The target was an HTH HARE-type domain-containing protein from the Parcubacteria group.

Target sequence: MINFDPQKLNQRLQEIKDLEKKKAEIEARLALITGLIQETDPLPKGFDYRETILKIFEDASDMDLNIDDVTKQITIKYNFRVDRKAVANRINYLTDRDKKLQRIKGKRGFYRLFEKEREQEEINEYQIKQAM

Starting nanobody, numbered sequentially along the chain: QVQLQESGGGLVQPGGSLRLSCAASGRSFDPYAMGWFRQAPGKGREFVASIISYDGSTDYTDSVKGRFTISRDNAKNTMYLQMNNLKPEDTATYYCARARSFIGLTDLDNYRHWGQGTQVTVSS

The two are predicted to dock like this:
């Protein structure tokens, strides 16, 4: 015959709650440790996003680069963790407002240095196809 | 404008070693990815090794892993392929090339600037 003790039942329920709380704390710690905490370093002295990104494209003027390529090159060349979002925003600005870079047709997410001759060839090729 | 010139090919016995060089003129290797390809008689051109010049990351086709080592000297604007323990099946014309993108380094279509090739012959 089971001796029913409400106080012992409450003690077991509290134990379960305490264990669930510890489990949640462990899971939160694991998420923090395994989650990417994106830390950015202070900008190095003399660093300029615009100048640096343009130099990367100018040095590799016939390369197709995506945002990750540029971010990695900055990180290695300047030896600091650069914010990928800041790089992306500056690339979009250089492309859409400054017209210093251009997007590559058929190659989503890739950019190259703007060249009037190359852009004109793409326009002419498109116009020829439309006339046919 | 870039020109690529391979050198260091030759005739070698099985088990021997050769070091190929790829010198570039005009532009630095530093912002690019480079590759070595080879073409045996009657076969297509195949990927051998690649290097991303700015961080030194490398990749190799399975048949050369552990035997071939790709490297670069950015100050000399030269890429190297050290080939050890050479086998008859390594006989081919070897080409260096410069990639257009860091993605697809094993894909021939990703390479637009090619050297003239250097012959490697492994024979008893």
């Amino acid at each position: 015959m089971i001796n029913f003790d409400p106080q012992k039942l409450n003690q077991r329920l509290q134990e379960i709650k305490d264990l669930e709380k510890k489990k949640a704390e462990i899971e939160a710690r694991l998420a923090l440790i395994t989650g990417l905490i994106q830390e950015t370093d202070p900008l190095p002295k003399g660093f300029d996003y615009r100048e640096t990104i343009l130099k990367i494209f100018e040095d590799a003027s016939d390369m197709d680069l995506n945002i990750d390529d540029v971010t990695k090159q900055i990180t290695i060349k300047y030896n600091f963790r650069v914010d990928r979002k800041a790089v992306a925003n500056r690339i979009n600005y250089l492309t859409d407002r400054d017209k210093k870079l251009q997007r590559i047709k058929g190659k989503r997410g890739f950019y190259r240095l703007f060249e009037k001759e190359r852009e004109q060839e793409e326009i002419n090729e498109y116009q020829i196809k439309q006339a046919m | 404008q870039v020109q690529l010139q391979e050198s260091g090919g030759g005739l070698v016995q099985p088990g021997g070693s050769l070091r190929l060089s790829c010198a570039a003129s005009g532009r630095s290797f530093d912002p690019y990815a480079m590759g070595w390809f080879r073409q045996a008689p009657g076969k297509g051109r195949e990927f051998v090794a690649s290097i991303i010049s700015y961080d030194g990351s490398t990749d190799y086709t399975d048949s050369v892993k552990g035997r071939f080592t790709i490297s670069r000297d950015n100050a000399k604007n030269t890429m190297y392929l050290q080939m050890n323990n050479l086998k008859p099946e390594d006989t081919a014309t070897y080409y260096c090339a410069r990639a257009r993108s860091f993605i697809g380094l094993t894909d021939l279509d990703n390479y637009r600037h090619w050297g003239q090739g250097t012959q490697v012959t492994v024979s008893s």

All structures and effects on binding were computed predictions, not measurements.

The first candidate combined R to N at position 27, S to Y at position 57 and S to D at position 101. Binder R27 had hydrogen bonded to target S61, S57 had no stable partner, and S101 had grazed target M63, D64, K107 and F110. It came out far behind the starting baseline in the prediction, with no reliable binding pose. Losing the hydrogen bond or placing an acid beside target D64 may have hurt.

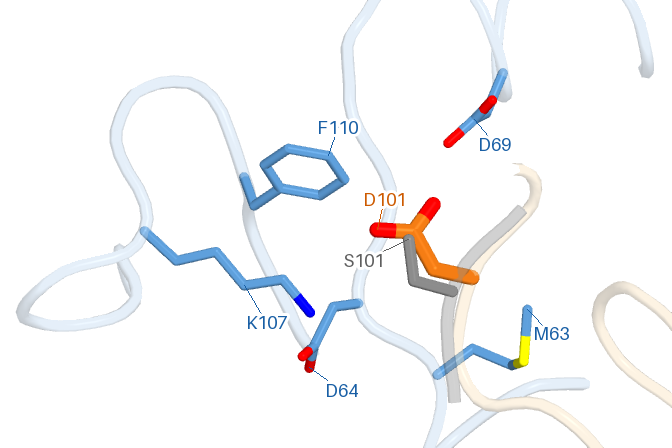
S to D at position 101, overlaid on the baseline pose near target D64 and K107, with the old side chain gray, the new one orange and target residues blue. Dashes in these pictures mark polar contacts in a single prediction; the text follows the consensus of the predictions, so the two can differ.

Next came Y to F at position 32, S to L at position 101 and H to F at position 113. Binder Y32 had hydrogen bonded to target D62 and the D59 backbone while resting against A60 and M63. Binder S101 and H113 had only brushed the target. The prediction put this candidate far behind, and it could not be docked convincingly. Removing the tyrosine hydroxyl was a plausible cause, though the other edits could have contributed.

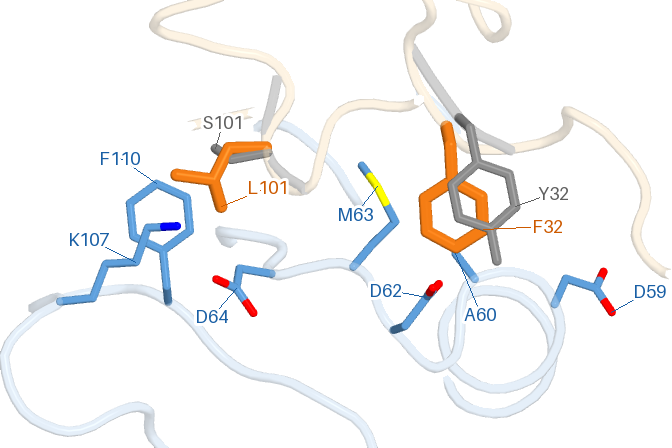
Y to F at position 32 and S to L at position 101, overlaid on the baseline pose near target D59, D62 and D64.

A single edit, I to E at position 103, replaced a CDR3 side chain that lay against target F110. It came out ahead in the prediction and became the baseline. The glutamate kept the F110 contact and added a hydrogen bond to target N66, although binder D55 lost its salt bridge to target K72. Glutamate probably suited this spot because its carbon stem could meet the ring while its tip reached the amide.

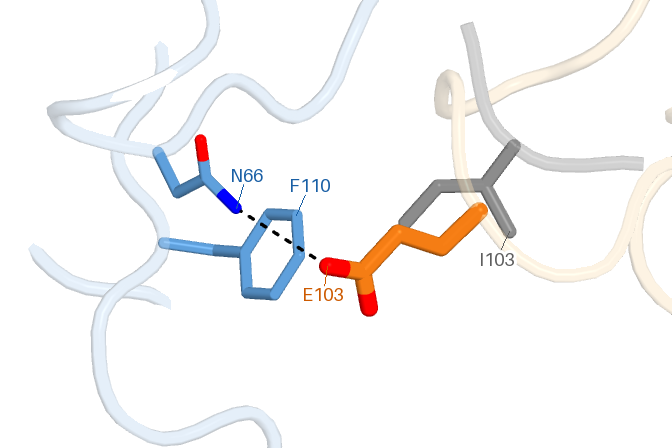
I to E at position 103, with target N66 and F110.

R to E at position 100 altered a residue whose backbone hydrogen bonded to the backbone of target D64. This fell far behind the new baseline in the prediction, and no dependable pose emerged. A backbone bond does not require arginine, so the likelier problem was a negative charge near target D62 and D64, or a change in loop shape.

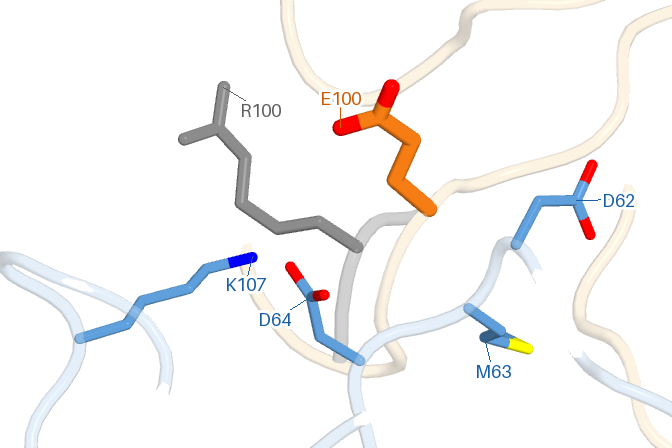
R to E at position 100, with target D62, M63, D64 and K107.

Another candidate carried P to F at position 31, F to L at position 102 and E to T at position 103. On the target, the proline had touched D59 and A60, the phenylalanine M63, L65 and D69, and the glutamate N66 and F110. In the prediction it landed far behind. The pose shifted: binder L102 kept the same partners, but F31 lost target A60, T103 lost the bond to target N66, and Y32 lost its bond to target D62. Several small losses may have added up.

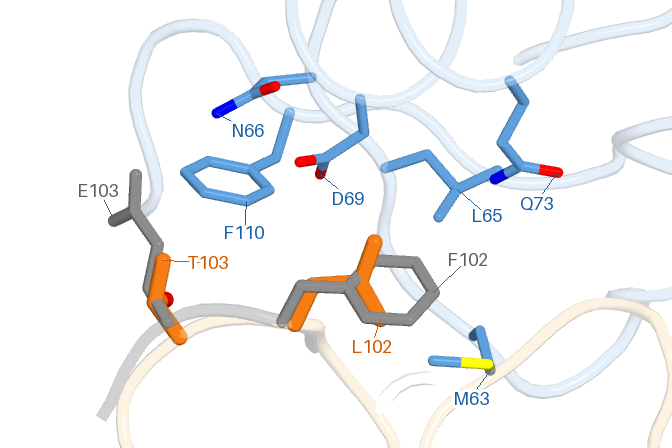
F to L at position 102 and E to T at position 103, with target M63, L65, N66 and F110.

S to T at position 101 was paired with F to S at position 102. The serine had sat against target D64, and the phenylalanine had covered target M63, L65 and D69. The pair came out far behind in the prediction, without a credible pose. Stripping the ring from a largely hydrophobic patch seemed the likeliest reason, although that edit was not tested alone.

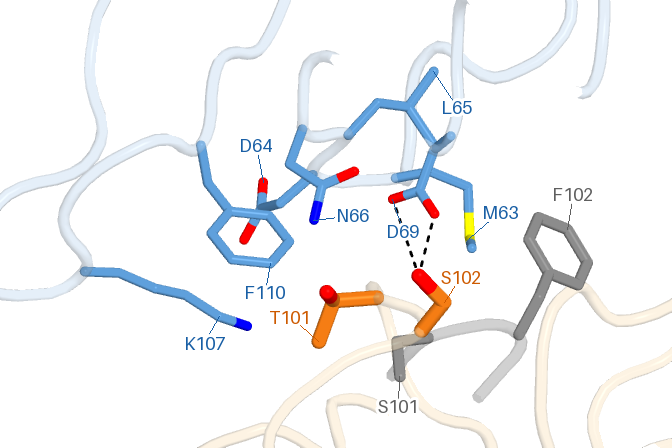
S to T at position 101 and F to S at position 102, with target M63, D64, L65 and D69.

R to Y at position 98 and R to Y at position 100 followed together. Binder R98 had formed a salt bridge with target D62, and R100 had made the backbone bond to target D64. The prediction left this candidate far behind and gave it no settled placement. Tyrosine cannot form a salt bridge, and removing both positive charges probably made CDR3 a poorer match for this acidic loop.

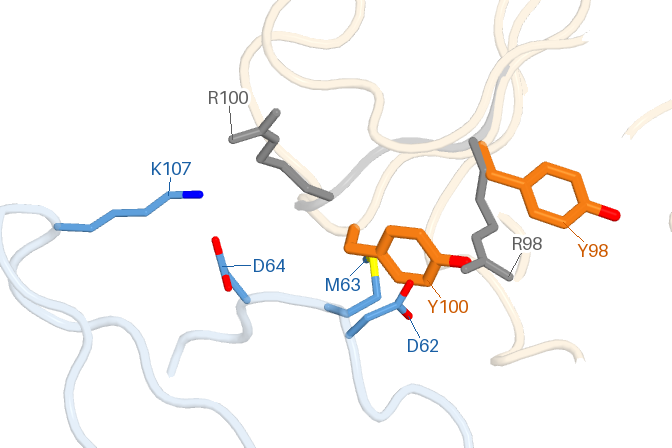
R to Y at positions 98 and 100, overlaid on the baseline pose near target D62 and D64.

P to I at position 31 changed only the CDR1 proline resting on target D59 and A60. It came out behind in the prediction. Isoleucine touched the same residues, so the contacts did not explain the result. A bulkier, branched side chain may have fitted the loop less well.

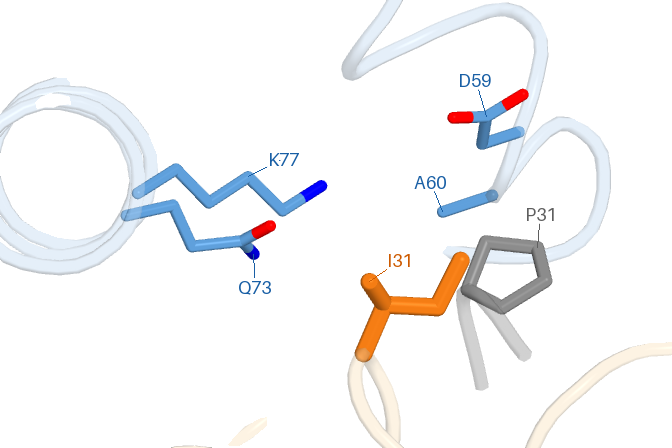
P to I at position 31, with target D59 and A60.

The next edits were Y to D at position 32 and R to K at position 112. Binder Y32 had nestled against target A60, D62 and M63 and hydrogen bonded to D62, while binder R112 had lain near the similarly charged target R118. Together they finished behind in the prediction. The lysine gained a salt bridge to target D62, but the aspartate only skimmed target M63, and binder E103 slipped off target F110. Losing the tyrosine probably outweighed the new charge pair.

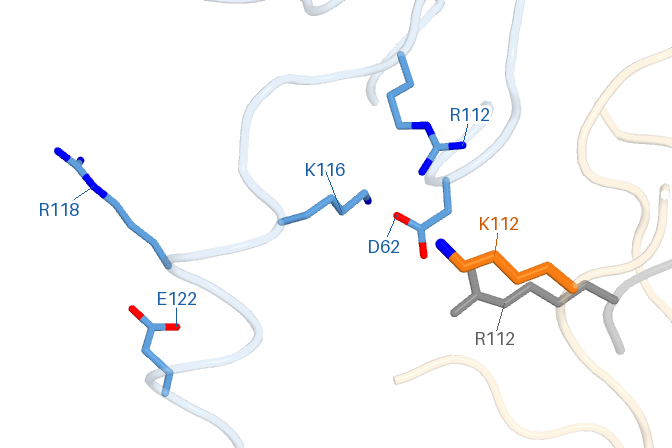
R to K at binder position 112, with target D62, R112 and R118.

S to V at position 101 and R to S at position 112 replaced the serine against target D64 and the arginine near target R118. The prediction placed this candidate behind the baseline. Valine still met D64, binder R100 now leaned on it too, and the new serine hardly reached target D62. Any relief from charge repulsion was apparently not enough, and the contacts offered no clear explanation.

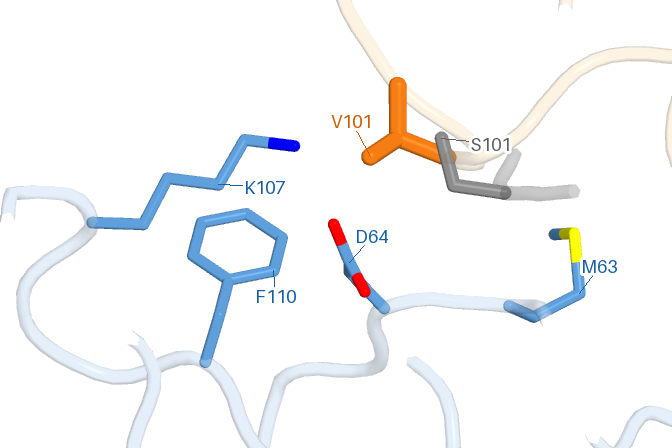
S to V at position 101, with target M63, D64, K107 and F110.

P to I at position 31 was then combined with S to T at position 101, where the old residues had touched target D59 and A60, and target D64, respectively. This came out behind in the prediction. Isoleucine kept the proline's partners, but threonine made only glancing contact. Binder R100 now sat near the positive target K107, and binder E103 lost target F110. Since the isoleucine had already fallen behind alone, the threonine's share was unclear.

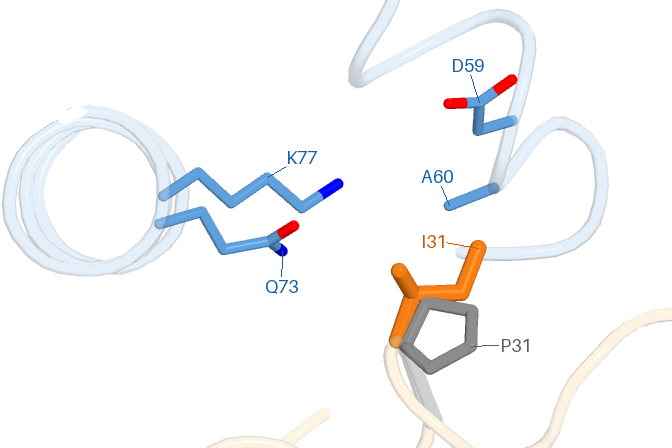
P to I at position 31, with the baseline binder overlaid on the new pose near target D59 and A60.

R to K at position 100 and S to L at position 101 changed neighbors that both contacted target D64. In the prediction, the candidate ended far behind, with no trustworthy pose. Lysine preserved the charge, so either arginine's particular shape mattered or leucine crowded the adjacent backbone bond, among other possibilities.

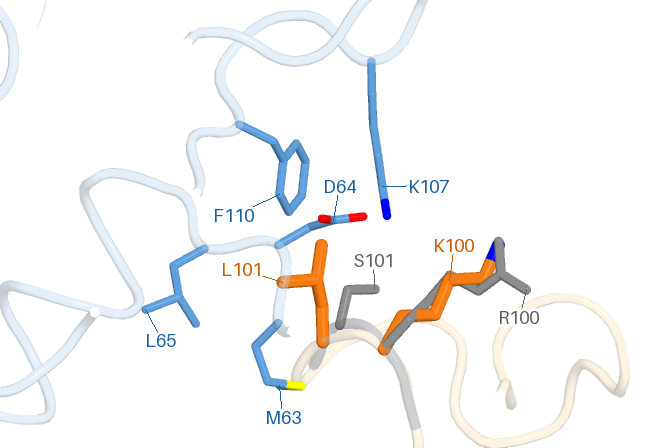
R to K at position 100 and S to L at position 101, overlaid on the baseline pose near target M63, D64 and K107.

In CDR2, Y to K at position 54 replaced a ring lying across K72, Q73 and I76 on a target helix. The edit came out behind in the prediction. Lysine retained Q73 and I76 but lost K72. A flat ring can rest along a lysine's carbon chain, whereas a second positive charge was probably unwelcome there.

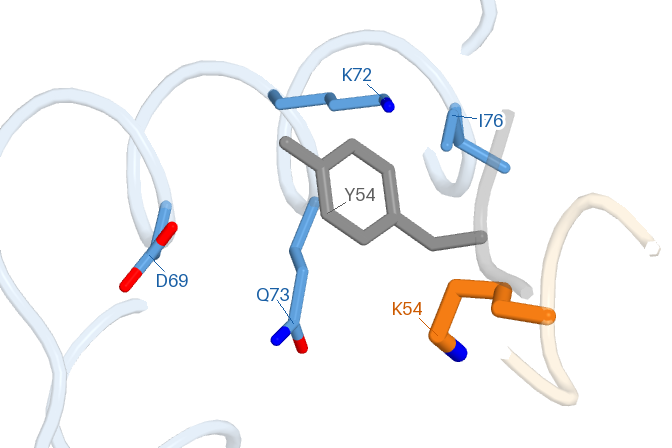
Y to K at position 54, with target K72, Q73 and I76.

S to L at position 53 and D to E at position 109 involved residues with no consistent target contact. The prediction put the pair ahead, and both joined E103 in the baseline. Neither new side chain engaged the target steadily, but binder D55 regained its salt bridge to target K72, while binder R27 lost its bond to target S61. The benefit may have been indirect, through loop positioning, and could not be assigned to either edit.

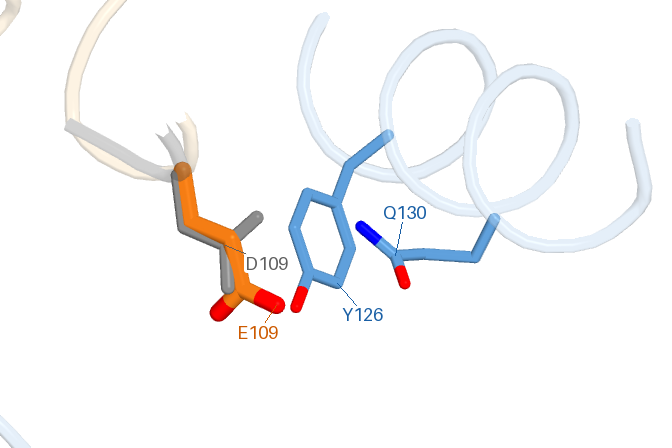
D to E at position 109, with the previous binder overlaid on the new pose and target Y126 and Q130 drawn.

R to N at position 27, P to S at position 31 and Y to F at position 54 came together. The arginine had by now been hydrogen bonding to the backbone of target E58, the proline had touched target D59 and A60, and the tyrosine target K72, Q73 and I76. This candidate came out ahead in the prediction and became the baseline.

Binder S31 and F54 kept those partners, while N27 had no lasting contact. Binder S28 gained packing and a hydrogen bond with target D59, and Y32 gained a bond to the target D62 backbone, though S101 lost one to target K107. CDR1 may have settled more closely against the target, but no single edit could take the credit.

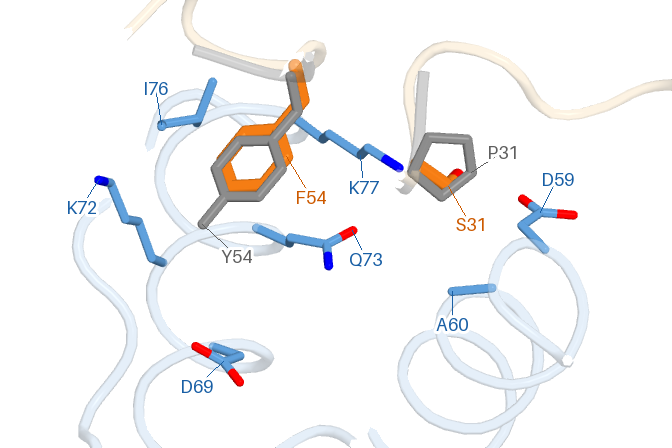
Y to F at position 54 and P to S at position 31, with target D59, A60, K72, Q73 and I76.

That candidate was the best overall, far ahead of the start in the prediction and with a confidently modelled interface. It carried N27, S31, L53, F54, E103 and E109.

Final sequence: QVQLQESGGGLVQPGGSLRLSCAASGNSFDSYAMGWFRQAPGKGREFVASIILFDGSTDYTDSVKGRFTISRDNAKNTMYLQMNNLKPEDTATYYCARARSFEGLTDLENYRHWGQGTQVTVSS

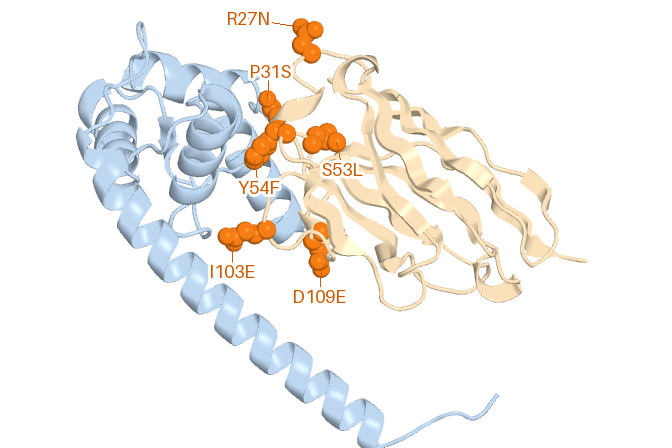
The whole final complex, with the target pale blue, the binder pale orange and side chains that differ from the start as orange spheres.

The predictions favored a binder that met the target's acidic D59 to D64 stretch with hydrogen bond donors and positive charge. On the binder, that meant serine at 28, tyrosine at 32, arginines at 98 and 112 bridging to target D62, and arginine at 100 pairing backbones with target D64. They also favored aromatic rings at binder position 102, over target M63 and L65, and at 54, against the helix, where a hydroxyl appeared dispensable. Binder acids suited places with a specific partner: E103 by target N66 and D55 by target K72.

The clearest things to avoid were glutamate at binder position 100, lysine at 54 and isoleucine at 31, each of which fell behind on its own. Compact residues looked safest at 31 and 101, although every replacement of binder S101 came with other edits, leaving that preference less certain.